# Mutations in a nanobody against a putative sugar-phosphate nucleotidyl transferase

A strand tyrosine, touched by two loops of the starting nanobody, marked the binding site on the target, a putative sugar-phosphate nucleotidyl transferase from Prochlorococcus marinus. All structures and binding outcomes here were computed by a prediction model, and none was measured experimentally.

Target: MKNEYKALLLSAGLGTRLRPLTNDIPKCLVEINNKPILHMWLDKLQNLEINSVLINTHYLANKVYESIQRWNSKNLKVYTIYEKELIGTAGTLINNLSFFKGSKGLILHADNVTDDDLKELIKAHKNRPSKALITMLTFETENPEQCGVIELDNNNLVKGFYEKISNPPTKLANGAIYAFDEDFIEYLSNFNLEHGDISLDIIPKINGRIFTYKTNSNFIDIGTHTNLKKARELWK

Starting nanobody: QVQLQESGGGLVQPGGSLRLSCAASGSDIPIGTMGWYRQPPGKQREWVATIKLYGRPKYADSVKGRFAISRDNAKNTVYLQMNDLKPEDTAVYYCNAKQFDHESWGQGTQVTVSS

Predicted starting complex, target first:
Amino acid sequence: MKNEYKALLLSAGLGTRLRPLTNDIPKCLVEINNKPILHMWLDKLQNLEINSVLINTHYLANKVYESIQRWNSKNLKVYTIYEKELIGTAGTLINNLSFFKGSKGLILHADNVTDDDLKELIKAHKNRPSKALITMLTFETENPEQCGVIELDNNNLVKGFYEKISNPPTKLANGAIYAFDEDFIEYLSNFNLEHGDISLDIIPKINGRIFTYKTNSNFIDIGTHTNLKKARELWK
Amino acid sequence: QVQLQESGGGLVQPGGSLRLSCAASGSDIPIGTMGWYRQPPGKQREWVATIKLYGRPKYADSVKGRFAISRDNAKNTVYLQMNDLKPEDTAVYYCNAKQFDHESWGQGTQVTVSS
């Protein structure tokens, strides 16, 4: 596969709901089966033959740099960007659009774990309807009130998006993994946004232009001790 | 490793103009942010202007309306057009480039505004 993709791996979360574990460890370095979550993502990107990855850092950034240096890099080029203040996932993306110049892209979050290898996501993105600007990985959740849930039209395009509401209309949740081409970067280049989240400040503005791929793989948000325990049992 | 070469400094009378240039070389990836800083005599270095590969230019309040930053992405060159120069603009002007966590500085070019 030609290395047409670059990845943004969002890794700056404070991990407050995982305290006291995250008092001394950033969330992206929490371990599952003796492997940091960050390394699980880096391995996945390397196996996709991804060109390069940009990792944002904030909380305990020096520990993230040390962990990256211990990771066995072969062909994946790793770049980091230290963020003195938390600017949100959209802030990070918009401040670093130059990373994706001349390239297709993936956006990933280092606080999720999945055994999906993302090959079908990329395939779906290649075959997306012409009006689709991005392709979103979705998953079925047992806790839809804790997620960004989505409604689809007959062509698997997002027609409705509902962030953490009571009585959600579906159990289909945003996995916060996005594939895109250069036209999305061009679209975003017109944004004047210094702070923000992709799910709150970008996704609603492109409603009707989001194609979806539903993973049948395991997908767990490592946001709580309960979910961390589930992930550790599942990927034993 | 990015290398920066400034040019265009000099001596000019108050109310005059100068155009600074900074050529960047040695980068395998696009330079996301380029800008200008200055160090007046006896003072600390201060920010003047920044321009991103995507987005609009930004300026310090002291130079808004008088200075204009632009870039030629094909040449990896950033420019600072300085108009209506004042004695307080006298400084060594430094080019700056940022590629994520990597930051590079030029050697500086002297601008002197005096009668």
């Amino acid at each position: 596969m030609k290395n047409e993709y670059k990845a943004l791996l969002l890794s700056a979360g404070l991990g407050t709901r995982l305290r006291p574990l995250t008092n001394d460890i950033p969330k992206c370095l929490v371990e599952i089966n003796n492997k940091p979550i960050l390394h699980m993502w880096l391995d996945k990107l390397q196996n996709l033959e991804i060109n390069s990855v940009l990792i944002n850092t904030h909380y305990l950034a020096n520990k993230v740099y040390e962990s990256i240096q211990r990771w066995n890099s072969k062909n994946l080029k790793v770049y980091t960007i230290y963020e003195k203040e938390l600017i949100g996932t959209a802030g990070t993306l918009i401040n670093n659009l130059s990373f994706f110049k001349g390239s297709k892209g993936l956006i990933l979050h280092a606080d999720n774990v999945t055994d999906d290898d993302l090959k079908e996501l990329i395939k779906a993105h290649k075959n997306r309807p012409s009006k689709a600007l991005i392709t979103m990985l979705t998953f079925e959740t047992e806790n839809p009130e804790q997620c960004g849930v989505i409604e689809l039209d007959n062509n698997n395009l997002v027609k409705g998006f509902y962030e953490k509401i009571s009585n959600p209309p579906t159990k289909l949740a945003n996995g916060a993994i996005y594939a895109f081409d250069e036209d999305f970067i061009e679209y975003l280049s017109n944004f004047n946004l210094e702070h923000g989240d992709i799910s709150l400040d970008i996704i609603p503005k492109i409603n009707g232009r989001i194609f979806t791929y539903k993973t049948n793989s395991n997908f767990i948000d490592i946001g709580t001790h309960t979910n961390l325990k589930k992930a550790r049992e599942l990927w034993k | 490793q990015v290398q920066l070469q400034e040019s265009g400094g000099g001596l000019v009378q108050p109310g005059g103009s100068l155009r600074l240039s900074c050529a960047a070389s040695g980068s395998d990836i696009p330079i996301g942010t380029m800008g200008w800083y200055r160090q007046p005599p006896g003072k600390q270095r201060e920010w003047v202007a920044t321009i991103k590969l995507y987005g609009r230019p930004k300026y310090a309040d002291s130079v808004k309306g008088r200075f204009a930053i632009s870039r030629d992405n094909a040449k990896n060159t950033v420019y600072l057009q300085m108009n209506d120069l004042k004695p307080e603009d006298t400084a060594v002007y430094y080019c700056n480039a940022k590629q994520f966590d990597h930051e590079s500085w030029g050697q500086g070019t002297q601008v002197t505004v005096s009668s």

Residues are numbered sequentially along each chain, not by an antibody scheme. Each variant was made from the best design so far, called the reference, and compared with it. All mutations were in the binder.

## P to V at position 30, G to D at 55, F to Y at 100, D to N at 101

In CDR1, P30 touched target K101, while G55 in CDR2 had no steady contact. In CDR3, F100 lay against target L54, Y79, I81 and F99, and D101 packed against and hydrogen-bonded to target T80, I81 and Y82. Carrying all four mutations, the binder was predicted to bind worse than the reference. It could not be placed reliably, and no single mutation could be blamed.

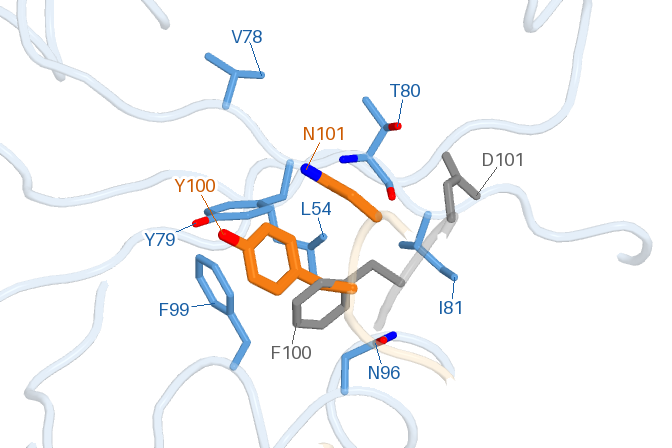
F to Y at 100 and D to N at 101, overlaid on the reference pose near target L54, Y79, T80 and I81, with old side chains gray, new ones orange and target residues blue. Each close-up shows one of several predicted models, with close polar atoms joined by dashes; the text goes by what most predictions agree on, which may be fewer bonds.

## L to F at position 53

L53 in CDR2 rested against target S98 and K101. In the computational screen, this mutation was predicted to strengthen binding greatly, and the variant became the reference. F53 kept both partners, so its broader ring probably covered the serine and the lysine's aliphatic stem more fully.

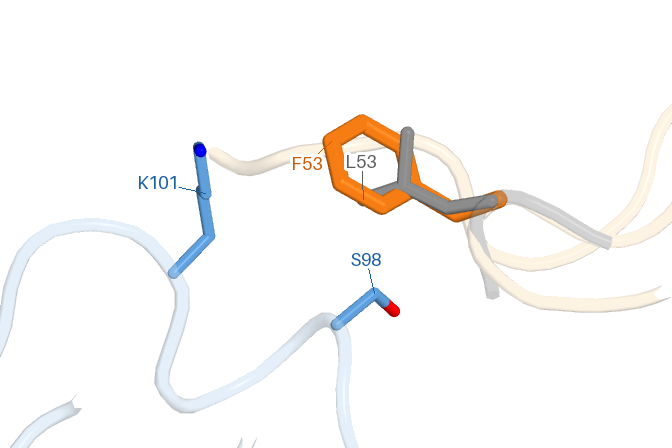
L to F at 53, beside target S98 and K101.

## D to T at position 101

D101 bonded to target T80 and the backbone of Y82, and also touched I81. Within the binder, the change to threonine sharply decreased predicted affinity. No dependable pose emerged. A neutral, branched side chain may be a poor substitute for a carboxylate along this strand.

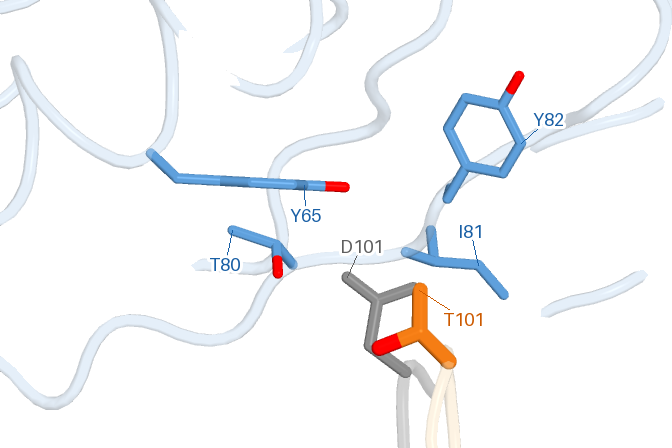
D to T at 101, with target Y65, T80, I81 and Y82.

## F to L at position 100

F100 occupied the hydrophobic patch of target L54, Y79, I81 and F99. When leucine was put there, predicted affinity rose, and the variant became the reference. L100 kept all these partners except F99, and binder P30 gained contact with target S98. Binder K58 lost its salt bridge to target E194, and binder D101 its bonds to target T80. The contacts alone did not explain the gain, though a smaller side chain may have let the loops settle better.

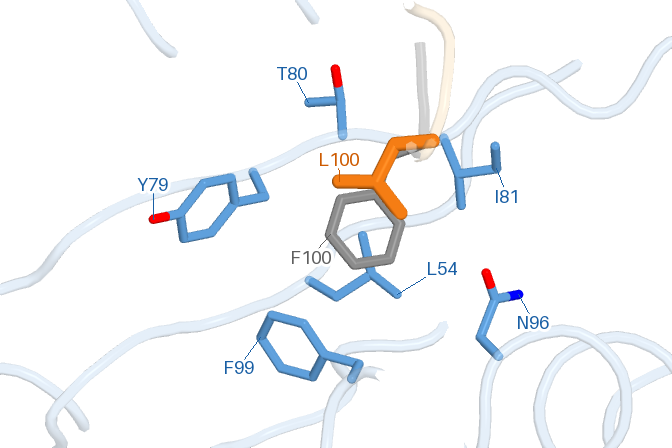
F to L at 100, with target L54, Y79, I81 and F99.

## I to V at position 29, R to K at 56, Q to V at 99, H to F at 102

Of the four original residues, only I29 in CDR1 touched the target steadily, at Y79. This variant's predicted grip was tighter than before, and all four mutations were carried forward. V29 reached target F99 as well as Y79, while the other three still made no steady contact. The added hydrophobic packing may have helped, but its effect was not isolated.

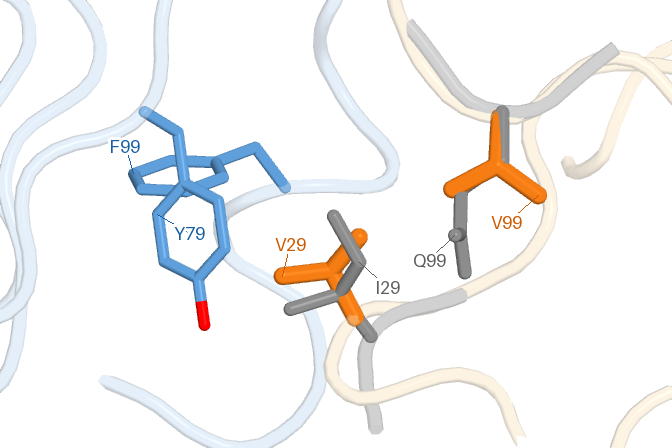
I to V at 29 and Q to V at 99, with target Y79 and F99.

## Y to E at position 54

Binder Y54 in CDR2 lay against the helical target residues L97, S98, I185 and S189. Carrying glutamate, the binder was predicted to bind far worse than the reference. Its pose became uncertain, probably because a charged side chain could not replace a ring on this partly hydrophobic surface.

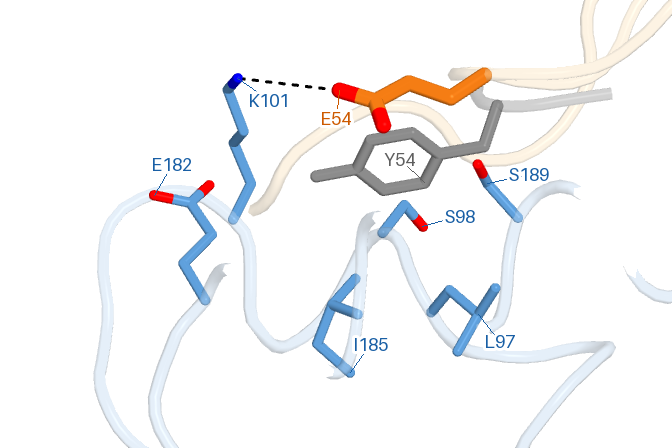
Y to E at 54, with target L97, S98, I185 and S189.

## F to L at position 53, Y to F at 54, V to Y at 99, L to F at 100

F53 and Y54 covered the helical surface around target S98, V99 had no steady partner, and L100 now touched target L54 and Y79. In the screen, these mutations were predicted to weaken binding greatly, and no reliable pose remained. Two of them undid earlier gains, so the result said little about the tyrosine hydroxyl at position 54.

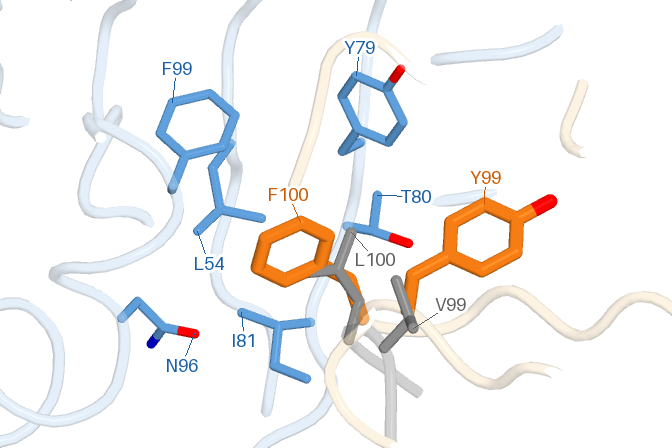
L to F at 100 and V to Y at 99, near target L54, Y79, I81 and F99.

## D to T at position 28, F to L at 53, L to F at 100, D to Y at 101

D28 touched target Y79, and F53 and L100 sat as before. D101 packed against target I81 and Y82 and bonded to the Y82 backbone. Together, the changes sharply decreased predicted affinity. The binder could not be placed with confidence. The two reversions and the loss of the aspartate at 101 were all plausible causes.

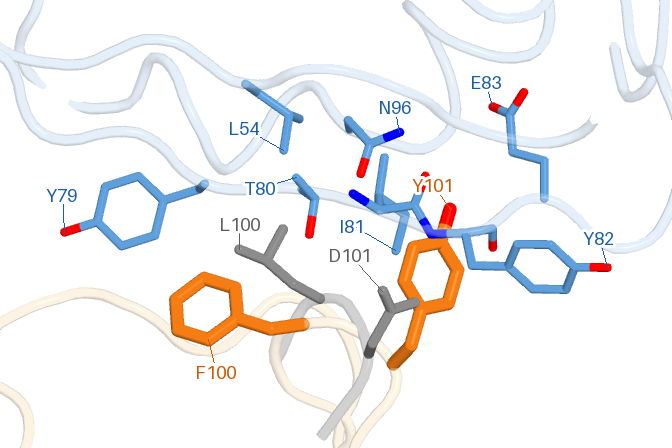
L to F at 100 and D to Y at 101, overlaid on the reference pose near target L54, Y79, I81 and Y82.

## Y to S at position 54

Binder Y54 spanned target L97, S98, I185 and S189. When serine replaced it, predicted affinity fell steeply. S54 reached only S189, and binder K52 lost its hydrogen bond to target N95. Binder F53 gained contact with target L97, while binder K56 and N73 bonded to target N192 and K101, respectively. These additions apparently could not make up for the missing ring.

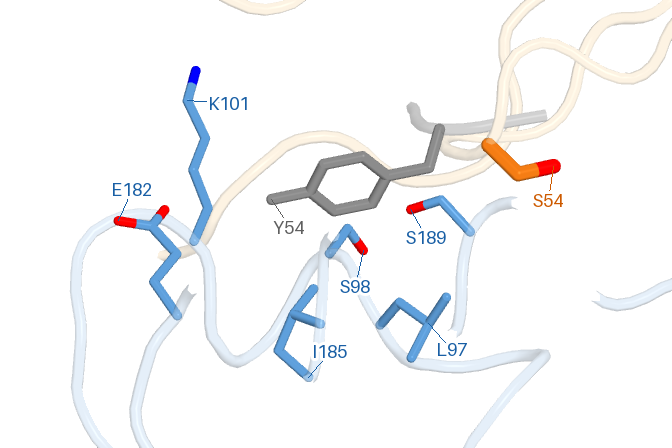
Y to S at 54, with target L97, S98, I185 and S189.

## F to L at position 53, K to R at 56, V to Q at 99, F to N at 102

Among these residues, only F53 had steady partners, target S98 and K101. The variant's predicted grip was far looser than before. L53 kept both partners, the other three made no steady contact, and binder K58 regained its salt bridge to target E194. Given the earlier single mutation at 53, losing that ring was the likeliest cause.

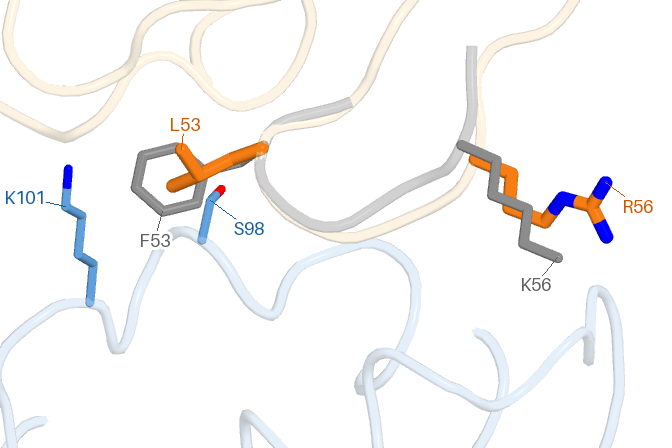
F to L at 53 and K to R at 56, with target S98 and K101.

## D to E at position 101

D101 touched target I81 and Y82 and bonded to the Y82 backbone. Carrying glutamate, the binder was predicted to bind worse than the reference. E101 kept the backbone bond and the I81 contact but no longer packed against Y82, and binder K52 lost its bond to target N95. With the charge unchanged, the extra length probably spoiled the fit.

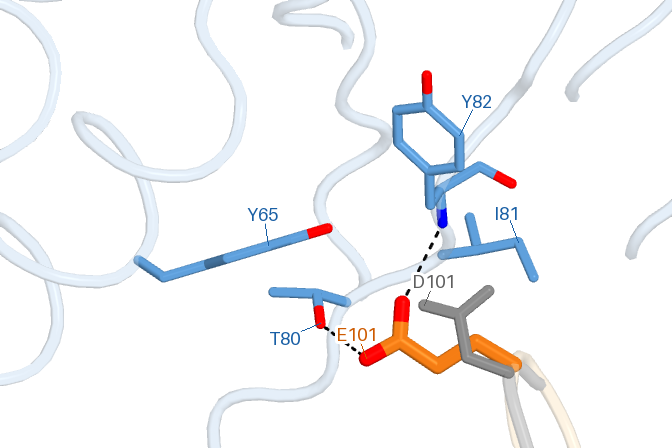
D to E at 101, with target Y65, T80, I81 and Y82.

## L to F at position 100

L100 lay against target L54 and Y79. In the screen, restoring phenylalanine was predicted to weaken binding. F100 added contacts with target I81 and F99, and binder D101 regained a hydrogen bond to target T80. As before, leucine did better despite touching less, which suggested that fit mattered more than bulk here.

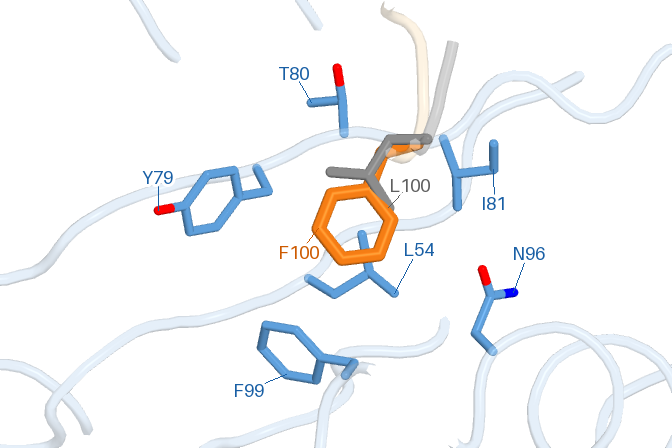
L to F at 100, with target L54, Y79, T80, I81 and F99.

## F to N at position 102

F102 in CDR3 had no steady target contact. Within the binder, this change left predicted affinity about the same, and the reference was kept. N102 also had no steady partner, consistent with a position outside the interface.

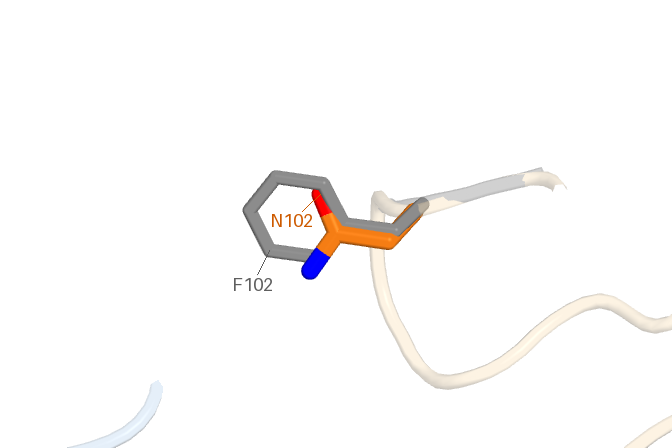
F to N at 102, with no target residue close enough to be drawn.

## Y to L at position 54

The ring of binder Y54 covered target L97, S98, I185 and S189. When leucine took its place, predicted affinity fell steeply. The leucine touched only S189, although the backbone of binder N73 gained a bond to target K101. Hydrophobicity alone seemed insufficient without the ring's reach and flat shape.

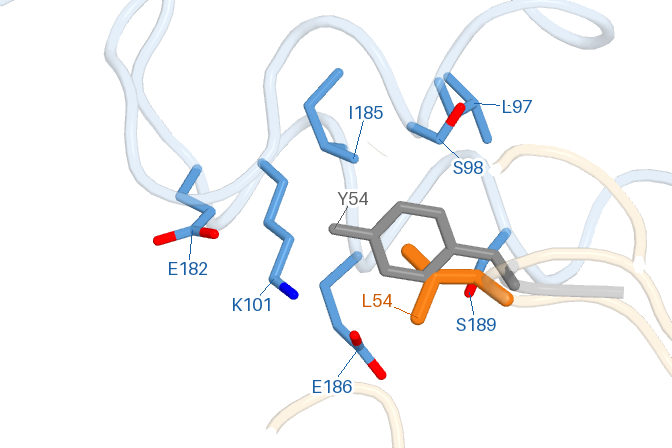
Y to L at 54, with target L97, S98, I185 and S189.

## The final design and what the predictions favor

The best design combined L to F at 53 and F to L at 100 with the joint mutations I to V at 29, R to K at 56, Q to V at 99 and H to F at 102. It was predicted to bind far better than the start, with moderate confidence in the modelled interface.

Final nanobody: QVQLQESGGGLVQPGGSLRLSCAASGSDVPIGTMGWYRQPPGKQREWVATIKFYGKPKYADSVKGRFAISRDNAKNTVYLQMNDLKPEDTAVYYCNAKVLDFESWGQGTQVTVSS

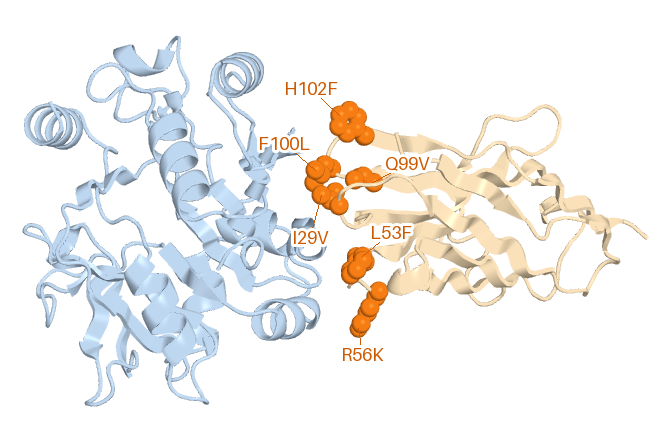
The final complex, with the target pale blue, the binder pale orange and side chains that differ from the start as orange spheres.

The predictions favored two adjacent aromatic residues in CDR2: phenylalanine at 53 against target S98 and K101, and tyrosine at 54 across target L97, S98, I185 and S189. On the target's strands, they favored leucine at binder position 100, against L54 and Y79, and aspartate at 101, bonded to the Y82 backbone. Binder D28, V29, P30 and K52 completed the interface, though none was tested alone, and position 102 tolerated either an aromatic or a polar residue.

The substitutions to avoid, by these predictions, were leucine at 53, glutamate, serine or leucine at 54, phenylalanine at 100, and threonine or glutamate at 101. Extra hydrogen bonds or a salt bridge elsewhere did not offset the loss of a well-suited side chain.